# Meeting a Mixed Surface: A Minibinder for a Streptomyces MmpS Family Protein

The target was an MmpS family membrane protein from Streptomyces, possibly one domain of it. The site posed an awkward chemical problem. Small greasy side chains lay among threonines and serines that wanted polar partners, and both acids and bases stood close by. A binder had to cover the greasy part without burying unpaired charge, and to match each charged residue with a suitable neighbor.

The structures and the verdicts on binding below were all computed, and no experiment stands behind them.

Target sequence: MLDTGDDRADKESAVPTAAVTYEVLGEGTADITYRGDGDDDRADTVKNAELPWKKTVDVPLGTAPVISITLGEKGGEASCTLAVRGKHVQRSTASGAYGRSTCTTELSAPEPSAPTEETG

Starting binder, a 93-residue minibinder: SSDKVDLVFKLIKILWRMLDRLAPKNPFEYQIYKIEIENLKDAADKAKDNDEALDKLIDAIIDIIKELRRILNADDDDDDDDDDEDEEEEEED

Modelled complex:
Amino acid sequence: MLDTGDDRADKESAVPTAAVTYEVLGEGTADITYRGDGDDDRADTVKNAELPWKKTVDVPLGTAPVISITLGEKGGEASCTLAVRGKHVQRSTASGAYGRSTCTTELSAPEPSAPTEETG
Amino acid sequence: SSDKVDLVFKLIKILWRMLDRLAPKNPFEYQIYKIEIENLKDAADKAKDNDEALDKLIDAIIDIIKELRRILNADDDDDDDDDDEDEEEEEED
Repeated sequence: MLDTGDDRADKESAVPTAAVTYEVLGEGTADITYRGDGDDDRADTVKNAELPWKKTVDVPLGTAPVISITLGEKGGEASCTLAVRGKHVQRSTASGAYGRSTCTTELSAPEPSAPTEETG
Repeated sequence: SSDKVDLVFKLIKILWRMLDRLAPKNPFEYQIYKIEIENLKDAADKAKDNDEALDKLIDAIIDIIKELRRILNADDDDDDDDDDEDEEEEEED
């Protein structure tokens, strides 16, 4: 019996990604907006998310993972944290009524090569 | 008071105009602020004439206006005026 030559649609179109973990720490609720795993610049939003809250998504390299939190009228305190491939890279804290905070970092685009030696 | 309600909604209109300028330049940040503005508008509806709640809303909205001004200035080089420059095929140097 032979393996037939069924062509698999093996597409190489995927951009490299990094696993990004968003966390929001605190008590109570907060509105959370974050970059999901799409490449279309859409934000994902969770209104009145119960804290603590956590989500991991694959974010394309060359884009910036972003999470923004907003407190309600009661205020309080909440912190966003951002980890890339398991490594914590940023934290920020929102406090007070309608307090806001944003965590973001850079994911370097995959470079095509051609690094230049420098400094001499 | 109803004057503060009017002020809150006027400020929200200002925010929407600023967001319209942000949308083509940074669609993701546009959505972050869009959600915040929608939440602030809903909070304004729930605050009714509660002056304390309205004061908190006004402060929050003004902070967002300040942030958006900084973002729009930082991302905008103000080079929109040279789009009709006579670009000739000059020999490069």

On the target, Ala43 and Val66 offered greasy surface, with Thr33, Thr45, Ser68 and Thr70 nearby. Tyr34 and Tyr98 added aromatic rings. Arg35, Arg42, Lys47 and Arg100 carried positive charge, while Asp31, Asp40, Asp41 and Glu73 carried negative charge. The binder met this surface mainly with its second and third helices. Each mutant below was compared with the baseline, meaning the best design so far.

## 1. p.Phe28Ala + p.Glu67Leu

In silico, p.Phe28Ala + p.Glu67Leu should greatly lower affinity for the target, so the baseline stayed as it was. In the baseline, binder Phe28 on helix 2 covered target Tyr34, Arg35, Asp41, Arg42, Ala43 and Val66. Binder Glu67 on helix 3 formed a salt bridge with target Arg100. Neither replacement could be placed reliably in the model. Alanine is much smaller than phenylalanine, and leucine cannot pair with an arginine's charge, so either loss may have contributed. The pair does not separate them.

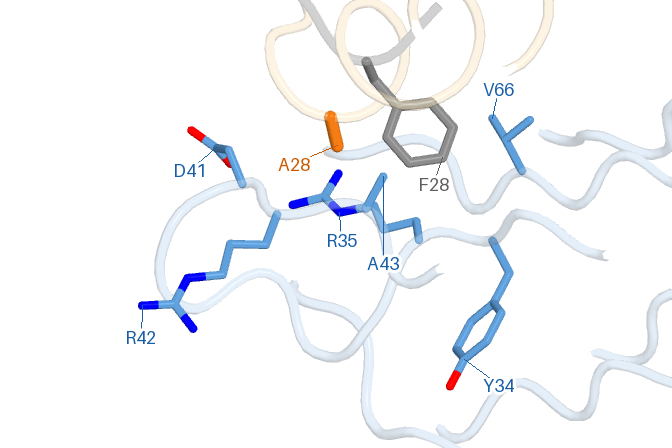
Close-up of p.Phe28Ala with target residues Tyr34, Arg35, Asp41, Arg42, Ala43 and Val66; the old side chain is gray, the new one orange and the target's residues blue. In every panel, a dashed line is a polar contact in that particular model; the description keeps to bonds found in a majority of the models.

## 2. p.Asn39Glu + p.Leu57Met

Mutant p.Asn39Glu + p.Leu57Met; binding to the target was predicted to be diminished, and the baseline was kept. Binder Asn39, on helix 2, had hydrogen-bonded to target Asp31 and Lys47. Binder Leu57, on helix 3, had rested against target Tyr98. The model gave no trustworthy position for either new side chain, so their contacts cannot be compared. One plausible cost is that Glu39 brought negative charge toward Asp31, but the methionine may have mattered too.

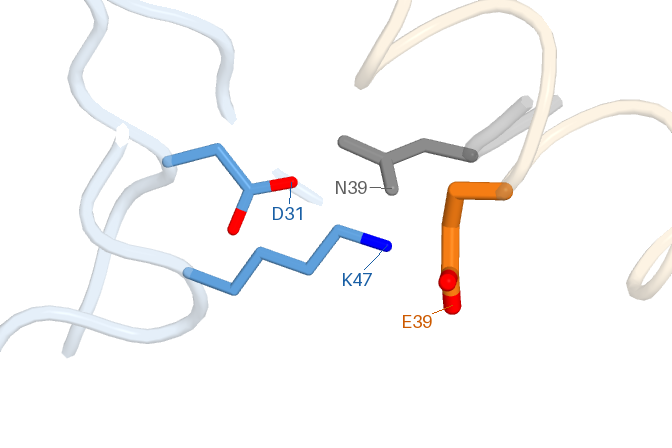
Close-up of p.Asn39Glu, laid onto the earlier design's pose, with target residues Asp31 and Lys47.

## 3. p.Ala23Arg + p.Lys56Gly

Scored the p.Ala23Arg + p.Lys56Gly mutant; the predicted verdict was beneficial, and it became the new baseline. Position 23, on helix 1, had no steady contact with the target before or after. On helix 3, binder Lys56 had lain against target Ala97 and Tyr98, and Gly56 kept only traces of that contact. Elsewhere, binder Ile32 gained target Tyr34 and Ala43 but lost Ser68, and binder Ile35 gained Thr33. Binder Pro27 lost Asp41, and binder Phe28 lost Tyr34. With gains and losses so mixed, the contacts do not explain the improvement, nor do they show which mutation mattered.

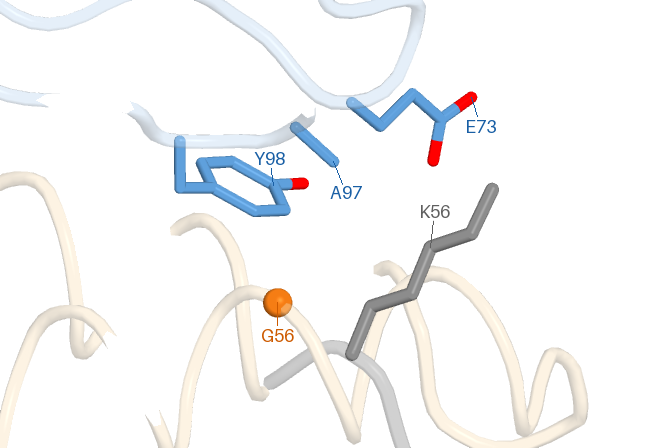
Close-up of p.Lys56Gly with target residues Glu73, Ala97 and Tyr98.

## 4. p.Ile32Met + p.Glu36Gln

Here is the call for p.Ile32Met + p.Glu36Gln: predicted binding was up, and this mutant became the baseline. Both positions sit on helix 2. Binder Met32 kept all the neighbors of Ile32, namely target Thr33, Tyr34, Ala43 and Val66. Binder Glu36 had hydrogen-bonded to target Ser68 and formed a salt bridge with Arg100, whereas Gln36 held Arg100 through a hydrogen bond alone. Binder Ile35 also lost its contact with Thr33. A neutral polar side chain evidently could still engage the arginine in the model, but the contacts do not show why the pair did better.

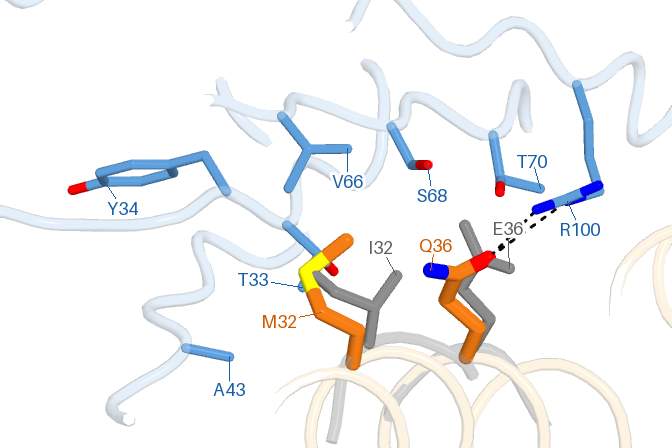
Close-up of p.Ile32Met + p.Glu36Gln with target residues Thr33, Tyr34, Ala43, Val66, Ser68, Thr70 and Arg100.

## 5. p.Ile35Arg + p.Ala53Lys

In silico, p.Ile35Arg + p.Ala53Lys should lower affinity for the target by a wide margin, so the baseline did not change. Binder Ile35, on helix 2, had packed against target Thr45. Its arginine replacement gave up that contact and hydrogen-bonded to the backbone of target Ala43. On helix 3, binder Ala53 had only grazed target Glu73 and Tyr98, while Lys53 formed a salt bridge with Glu73. Binder Met32 lost its contact with target Ala43. The new polar contacts apparently did not repay the loss of a greasy side chain at position 35, though the pair leaves each mutation's share open.

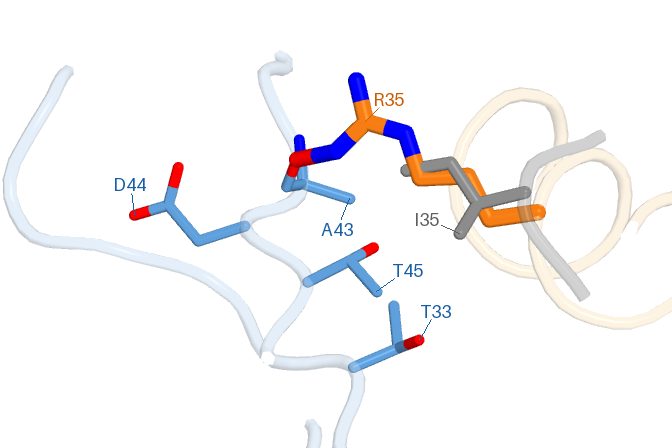
Close-up of p.Ile35Arg with target residues Thr33, Ala43, Asp44 and Thr45.

## 6. p.Asn39Asp

Mutant p.Asn39Asp; predicted target binding was diminished, and the baseline stood. In this baseline, binder Asn39 made only marginal contact with target Asp31 and Lys47. Asp39 formed a salt bridge with Lys47 but also sat close to Asp31, which carries the same negative charge. Binder Gln36 gained a hydrogen bond to target Ser68, and binder Glu67 gained one to Thr102, while binder Gln31 lost its bond to the backbone of Ala43. Repulsion from Asp31 may have outweighed the attraction to Lys47.

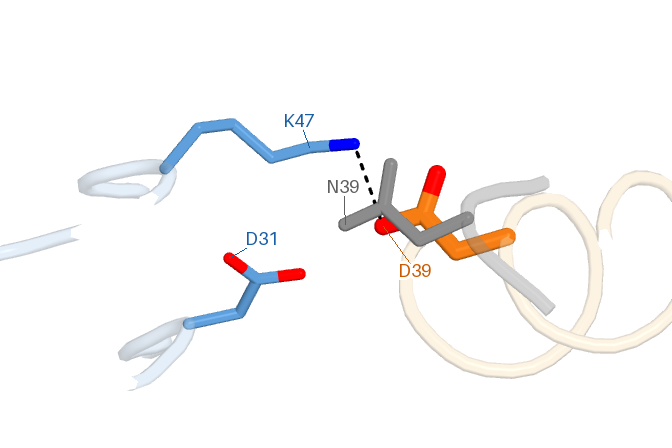
Close-up of p.Asn39Asp with target residues Asp31 and Lys47.

## 7. p.Ile35Arg

Scored the p.Ile35Arg mutant on its own; the predicted verdict was detrimental, and the baseline was retained. Binder Ile35 had packed against target Thr45, but the arginine scarcely reached it. Binder Met32 again lost target Ala43. Two gains, binder Pro27 against Asp41 and a hydrogen bond from binder Gln36 to Ser68, were not enough to compensate. The likely reason is that a charged side chain was a poor substitute for a greasy one here. This single mutation was costly without any help from position 53.

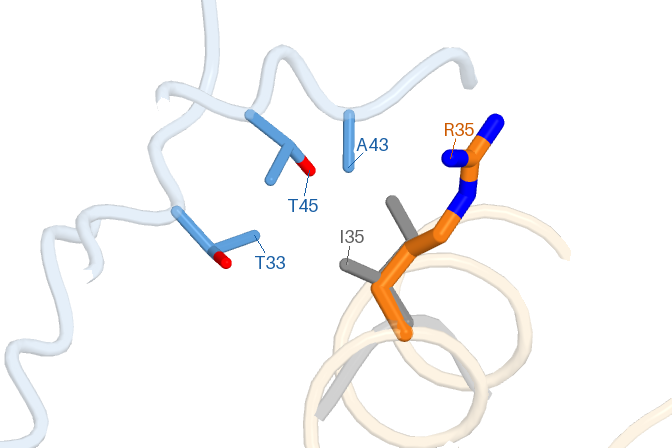
Close-up of p.Ile35Arg with target residues Thr33, Ala43 and Thr45.

## 8. p.Ala53Lys

Here is the call for p.Ala53Lys alone: predicted binding was down, and the baseline carried on unchanged. Binder Ala53 had just brushed target Glu73 and Tyr98, and Lys53 formed a salt bridge with Glu73. Binder Pro27 gained Asp41, and binder Gln36 gained a hydrogen bond to Ser68. Against that, binder Gln31 lost its hydrogen bond to the backbone of Ala43, and binder Met32 lost its contact with the same residue. Opposite charges did meet, so charge alone cannot explain the result; the much larger side chain may have been hard to accommodate.

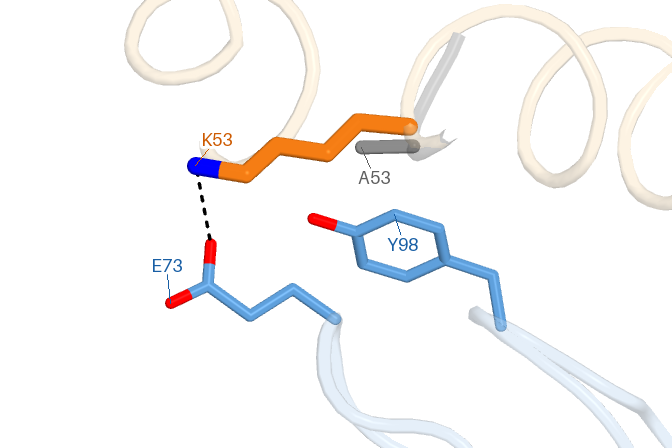
Close-up of p.Ala53Lys with target residues Glu73 and Tyr98.

## 9. p.Ala43Met + p.Ala60Ser

In silico, p.Ala43Met + p.Ala60Ser should lower affinity for the target, and the baseline was not replaced. Binder Ala43, on helix 2, had touched target Tyr98; Met43 touched Tyr98 and Thr70. Binder Ala60, on helix 3, had packed against target Arg100. Ser60 kept that contact and added hydrogen bonds to the backbone of Tyr98 and Arg100. Binder Ala53 also gained Tyr98, and binder Glu67 gained a hydrogen bond to Thr102. The contacts only grew, so they do not explain the decline.

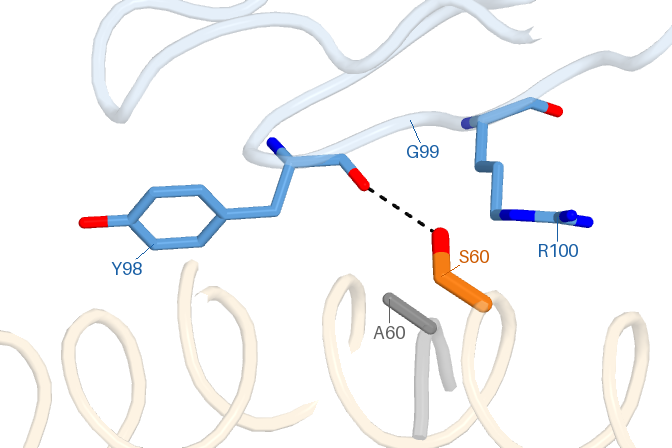
Close-up of p.Ala60Ser with target residues Tyr98, Gly99 and Arg100.

## 10. p.Phe28Leu + p.Met32Ile

Mutant p.Phe28Leu + p.Met32Ile; binding was predicted to be diminished, leaving the baseline in place. Binder Phe28 had covered target Arg35, Asp41, Arg42, Ala43 and Val66, while Leu28 kept only Arg35, Asp41 and Ala43. Binder Met32 had reached Thr33, Tyr34, Ala43 and Val66, and Ile32 kept just Thr33 and Val66. Binder Gln36 gained a hydrogen bond to Ser68. Leucine is smaller than phenylalanine and lacks its ring, which may account for some of the lost coverage. The two mutations were not tested apart.

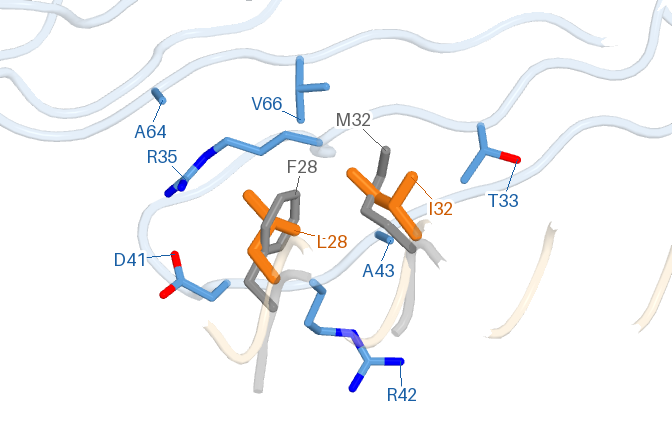
Close-up of p.Phe28Leu + p.Met32Ile with target residues Thr33, Arg35, Asp41, Arg42, Ala43, Ala64 and Val66.

## 11. p.Ala53Ile

Scored the p.Ala53Ile mutant; by prediction the verdict was detrimental, and the baseline held. Binder Ala53 had made only slight contact with target Glu73 and Tyr98. Ile53 settled against Glu73, and binder Gln31 lost its hydrogen bond to the backbone of Ala43. A greasy side chain gains little from an acid, but Lys53 had also fared worse despite its matching charge. Size is the feature the two failures share, so a small residue may simply suit this position.

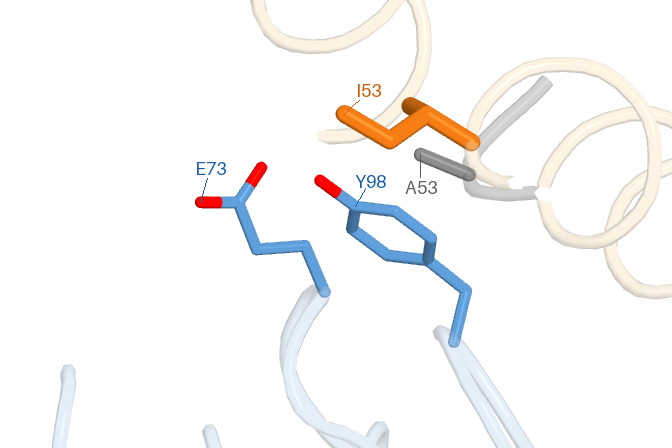
Close-up of p.Ala53Ile with target residues Glu73 and Tyr98.

## 12. p.Gln31Asp

Here is the call for p.Gln31Asp: predicted binding was up, and the mutant became the new baseline. Binder Gln31, on helix 2, had hydrogen-bonded to the backbone of target Asp41 and Ala43. Asp31 kept the bond to Ala43, gave up the one to Asp41, and packed against target Arg42. Binder Pro27 gained contact with Asp41. The likely benefit was a negative charge placed beside the positive charge of Arg42. As the only mutation in this mutant, it can be credited with the predicted gain.

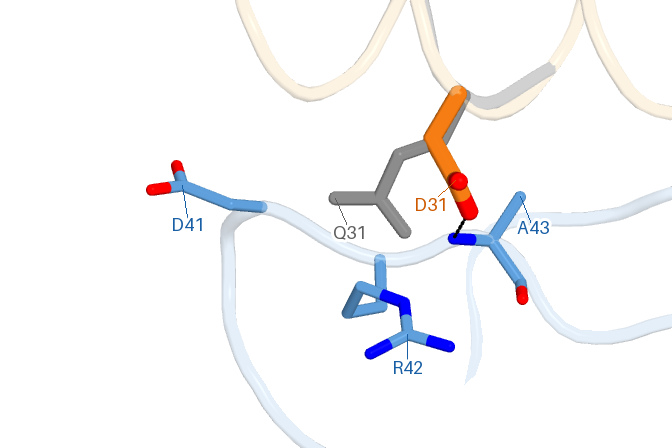
Close-up of p.Gln31Asp with target residues Asp41, Arg42 and Ala43.

## 13. p.Leu40Lys + p.Leu57Ile

In silico, p.Leu40Lys + p.Leu57Ile should strongly lower affinity for the target, so the baseline remained. At position 40, on helix 2, both leucine and lysine only skimmed target Thr70 and Tyr98. At position 57, on helix 3, isoleucine still packed against Tyr98 as leucine had. Binder Phe28 gained Tyr34, while binder Met32 lost Ala43 and binder Ala60 lost Arg100. Replacing a greasy side chain with a charged one at position 40 may have been costly, but the modest contact changes do not account for so large a drop.

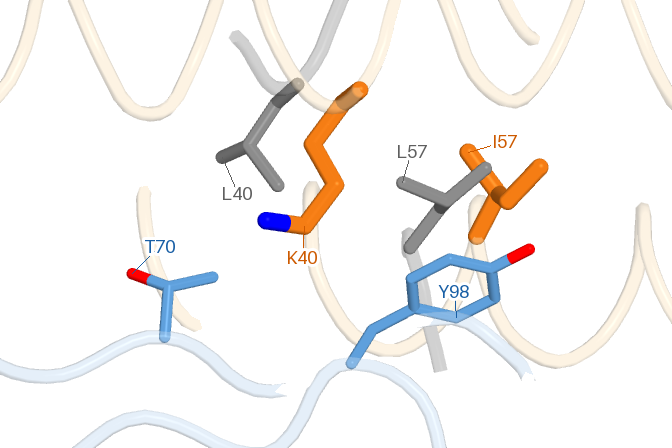
Close-up of p.Leu40Lys + p.Leu57Ile with target residues Thr70 and Tyr98.

## 14. p.Asp31Lys + p.Ile64Met

Mutant p.Asp31Lys + p.Ile64Met; target binding was diminished in the prediction, and the baseline was kept. Binder Asp31 had packed against target Arg42 and hydrogen-bonded to the backbone of Ala43. Lys31 turned to Asp41 instead, packing there and hydrogen-bonding to its backbone. On helix 3, Met64 held target Arg100 much as Ile64 had. Binder Ala60 gained Tyr98, and binder Pro27 lost Asp41. Swapping a negative charge for a positive one near Arg42 was probably unfavorable, although the methionine's share is unknown.

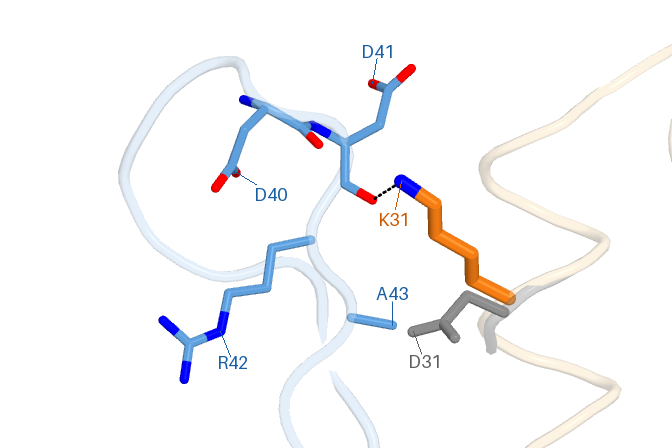
Close-up of p.Asp31Lys with target residues Asp40, Asp41, Arg42 and Ala43.

## 15. p.Gln36Arg

Scored the p.Gln36Arg mutant; the predicted verdict was severely detrimental, and the baseline was unchanged. Binder Gln36 had hydrogen-bonded to target Arg100. The model could not settle on a dependable position for the new arginine, so its contacts remain unknown. The simplest inference is that a positive side chain was poorly suited to a place where its predecessor had met another arginine.

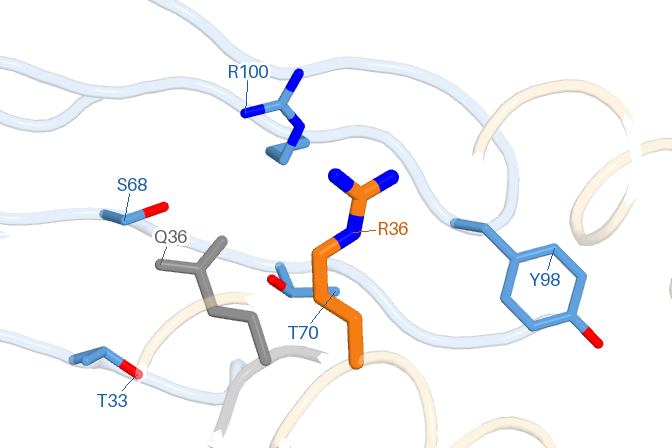
Close-up of p.Gln36Arg with target residues Thr33, Ser68, Thr70, Tyr98 and Arg100.

## 16. p.Glu67Lys

Here is the call for p.Glu67Lys: predicted binding was sharply down, and the baseline stayed put. Binder Glu67, on helix 3, had formed a salt bridge with target Arg100. Lys67 put a positive charge close to that same arginine. Attraction had probably given way to repulsion, and with no other mutation present, the predicted loss belongs to this change.

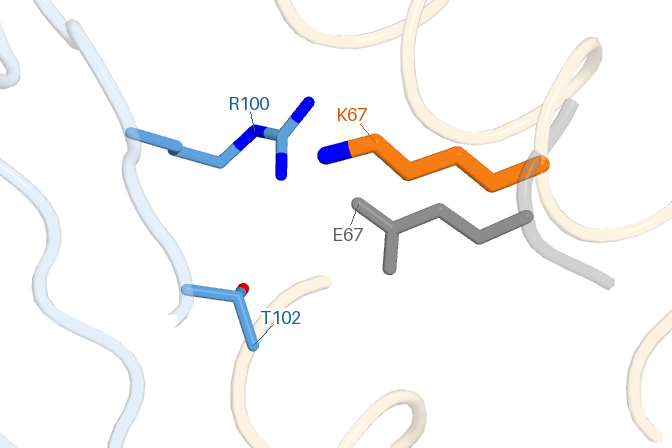
Close-up of p.Glu67Lys with target residues Arg100 and Thr102.

## The Best Design and What This Target Wants

The best design overall was the p.Gln31Asp mutant, which also carried p.Ala23Arg, p.Lys56Gly, p.Ile32Met and p.Glu36Gln. Its predicted binding was far stronger than the starting design's, and its interface was modelled with confidence.

Final binder: SSDKVDLVFKLIKILWRMLDRLRPKNPFEYDMYKIQIENLKDAADKAKDNDEALDGLIDAIIDIIKELRRILNADDDDDDDDDDEDEEEEEED

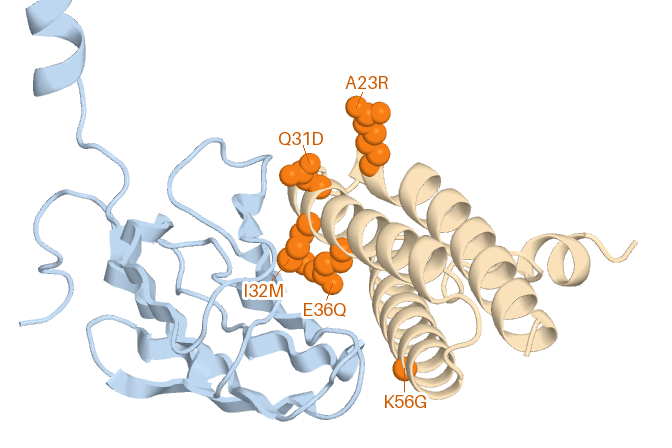
The whole final complex, with the target in pale blue, the binder in pale orange and the side chains that differ from the start as orange spheres.

The predictions favored a greasy core on helix 2. Position 28 seemed to want a large aromatic side chain over target Ala43 and Val66, since alanine and leucine both fared worse, though each was tested with a partner. Position 32 worked with methionine, but its advantage over isoleucine was never isolated. Position 35 called for a greasy side chain facing Thr45, and arginine was predicted to be costly there even alone.

Around that core, charge had to be matched. Aspartate at position 31 suited target Arg42. Target Arg100 was best met by glutamate at position 67 and a neutral glutamine at position 36, with Asp63 of the binder adding a salt bridge in the final model. The preference for glutamine over glutamate came from a paired trial, so it is less certain. Positive charge at 36 or 67 is what the predictions most clearly warned against. At position 39, asparagine was preferred to aspartate, and probably to glutamate, because target Asp31 lies near Lys47.

Small size seemed to matter at position 53, where lysine and isoleucine both lost ground. Leucines at 40 and 57, alanines at 43 and 60, and isoleucine at 64 remained the safer choices near Tyr98 and Arg100, but they were altered only in pairs. The glycine at 56 and the arginine at 23 also arrived together, so neither can be recommended separately. The broader lesson is that a new contact did not guarantee a better prediction: the salt bridges gained at 39 and 53 both came with weaker predicted binding.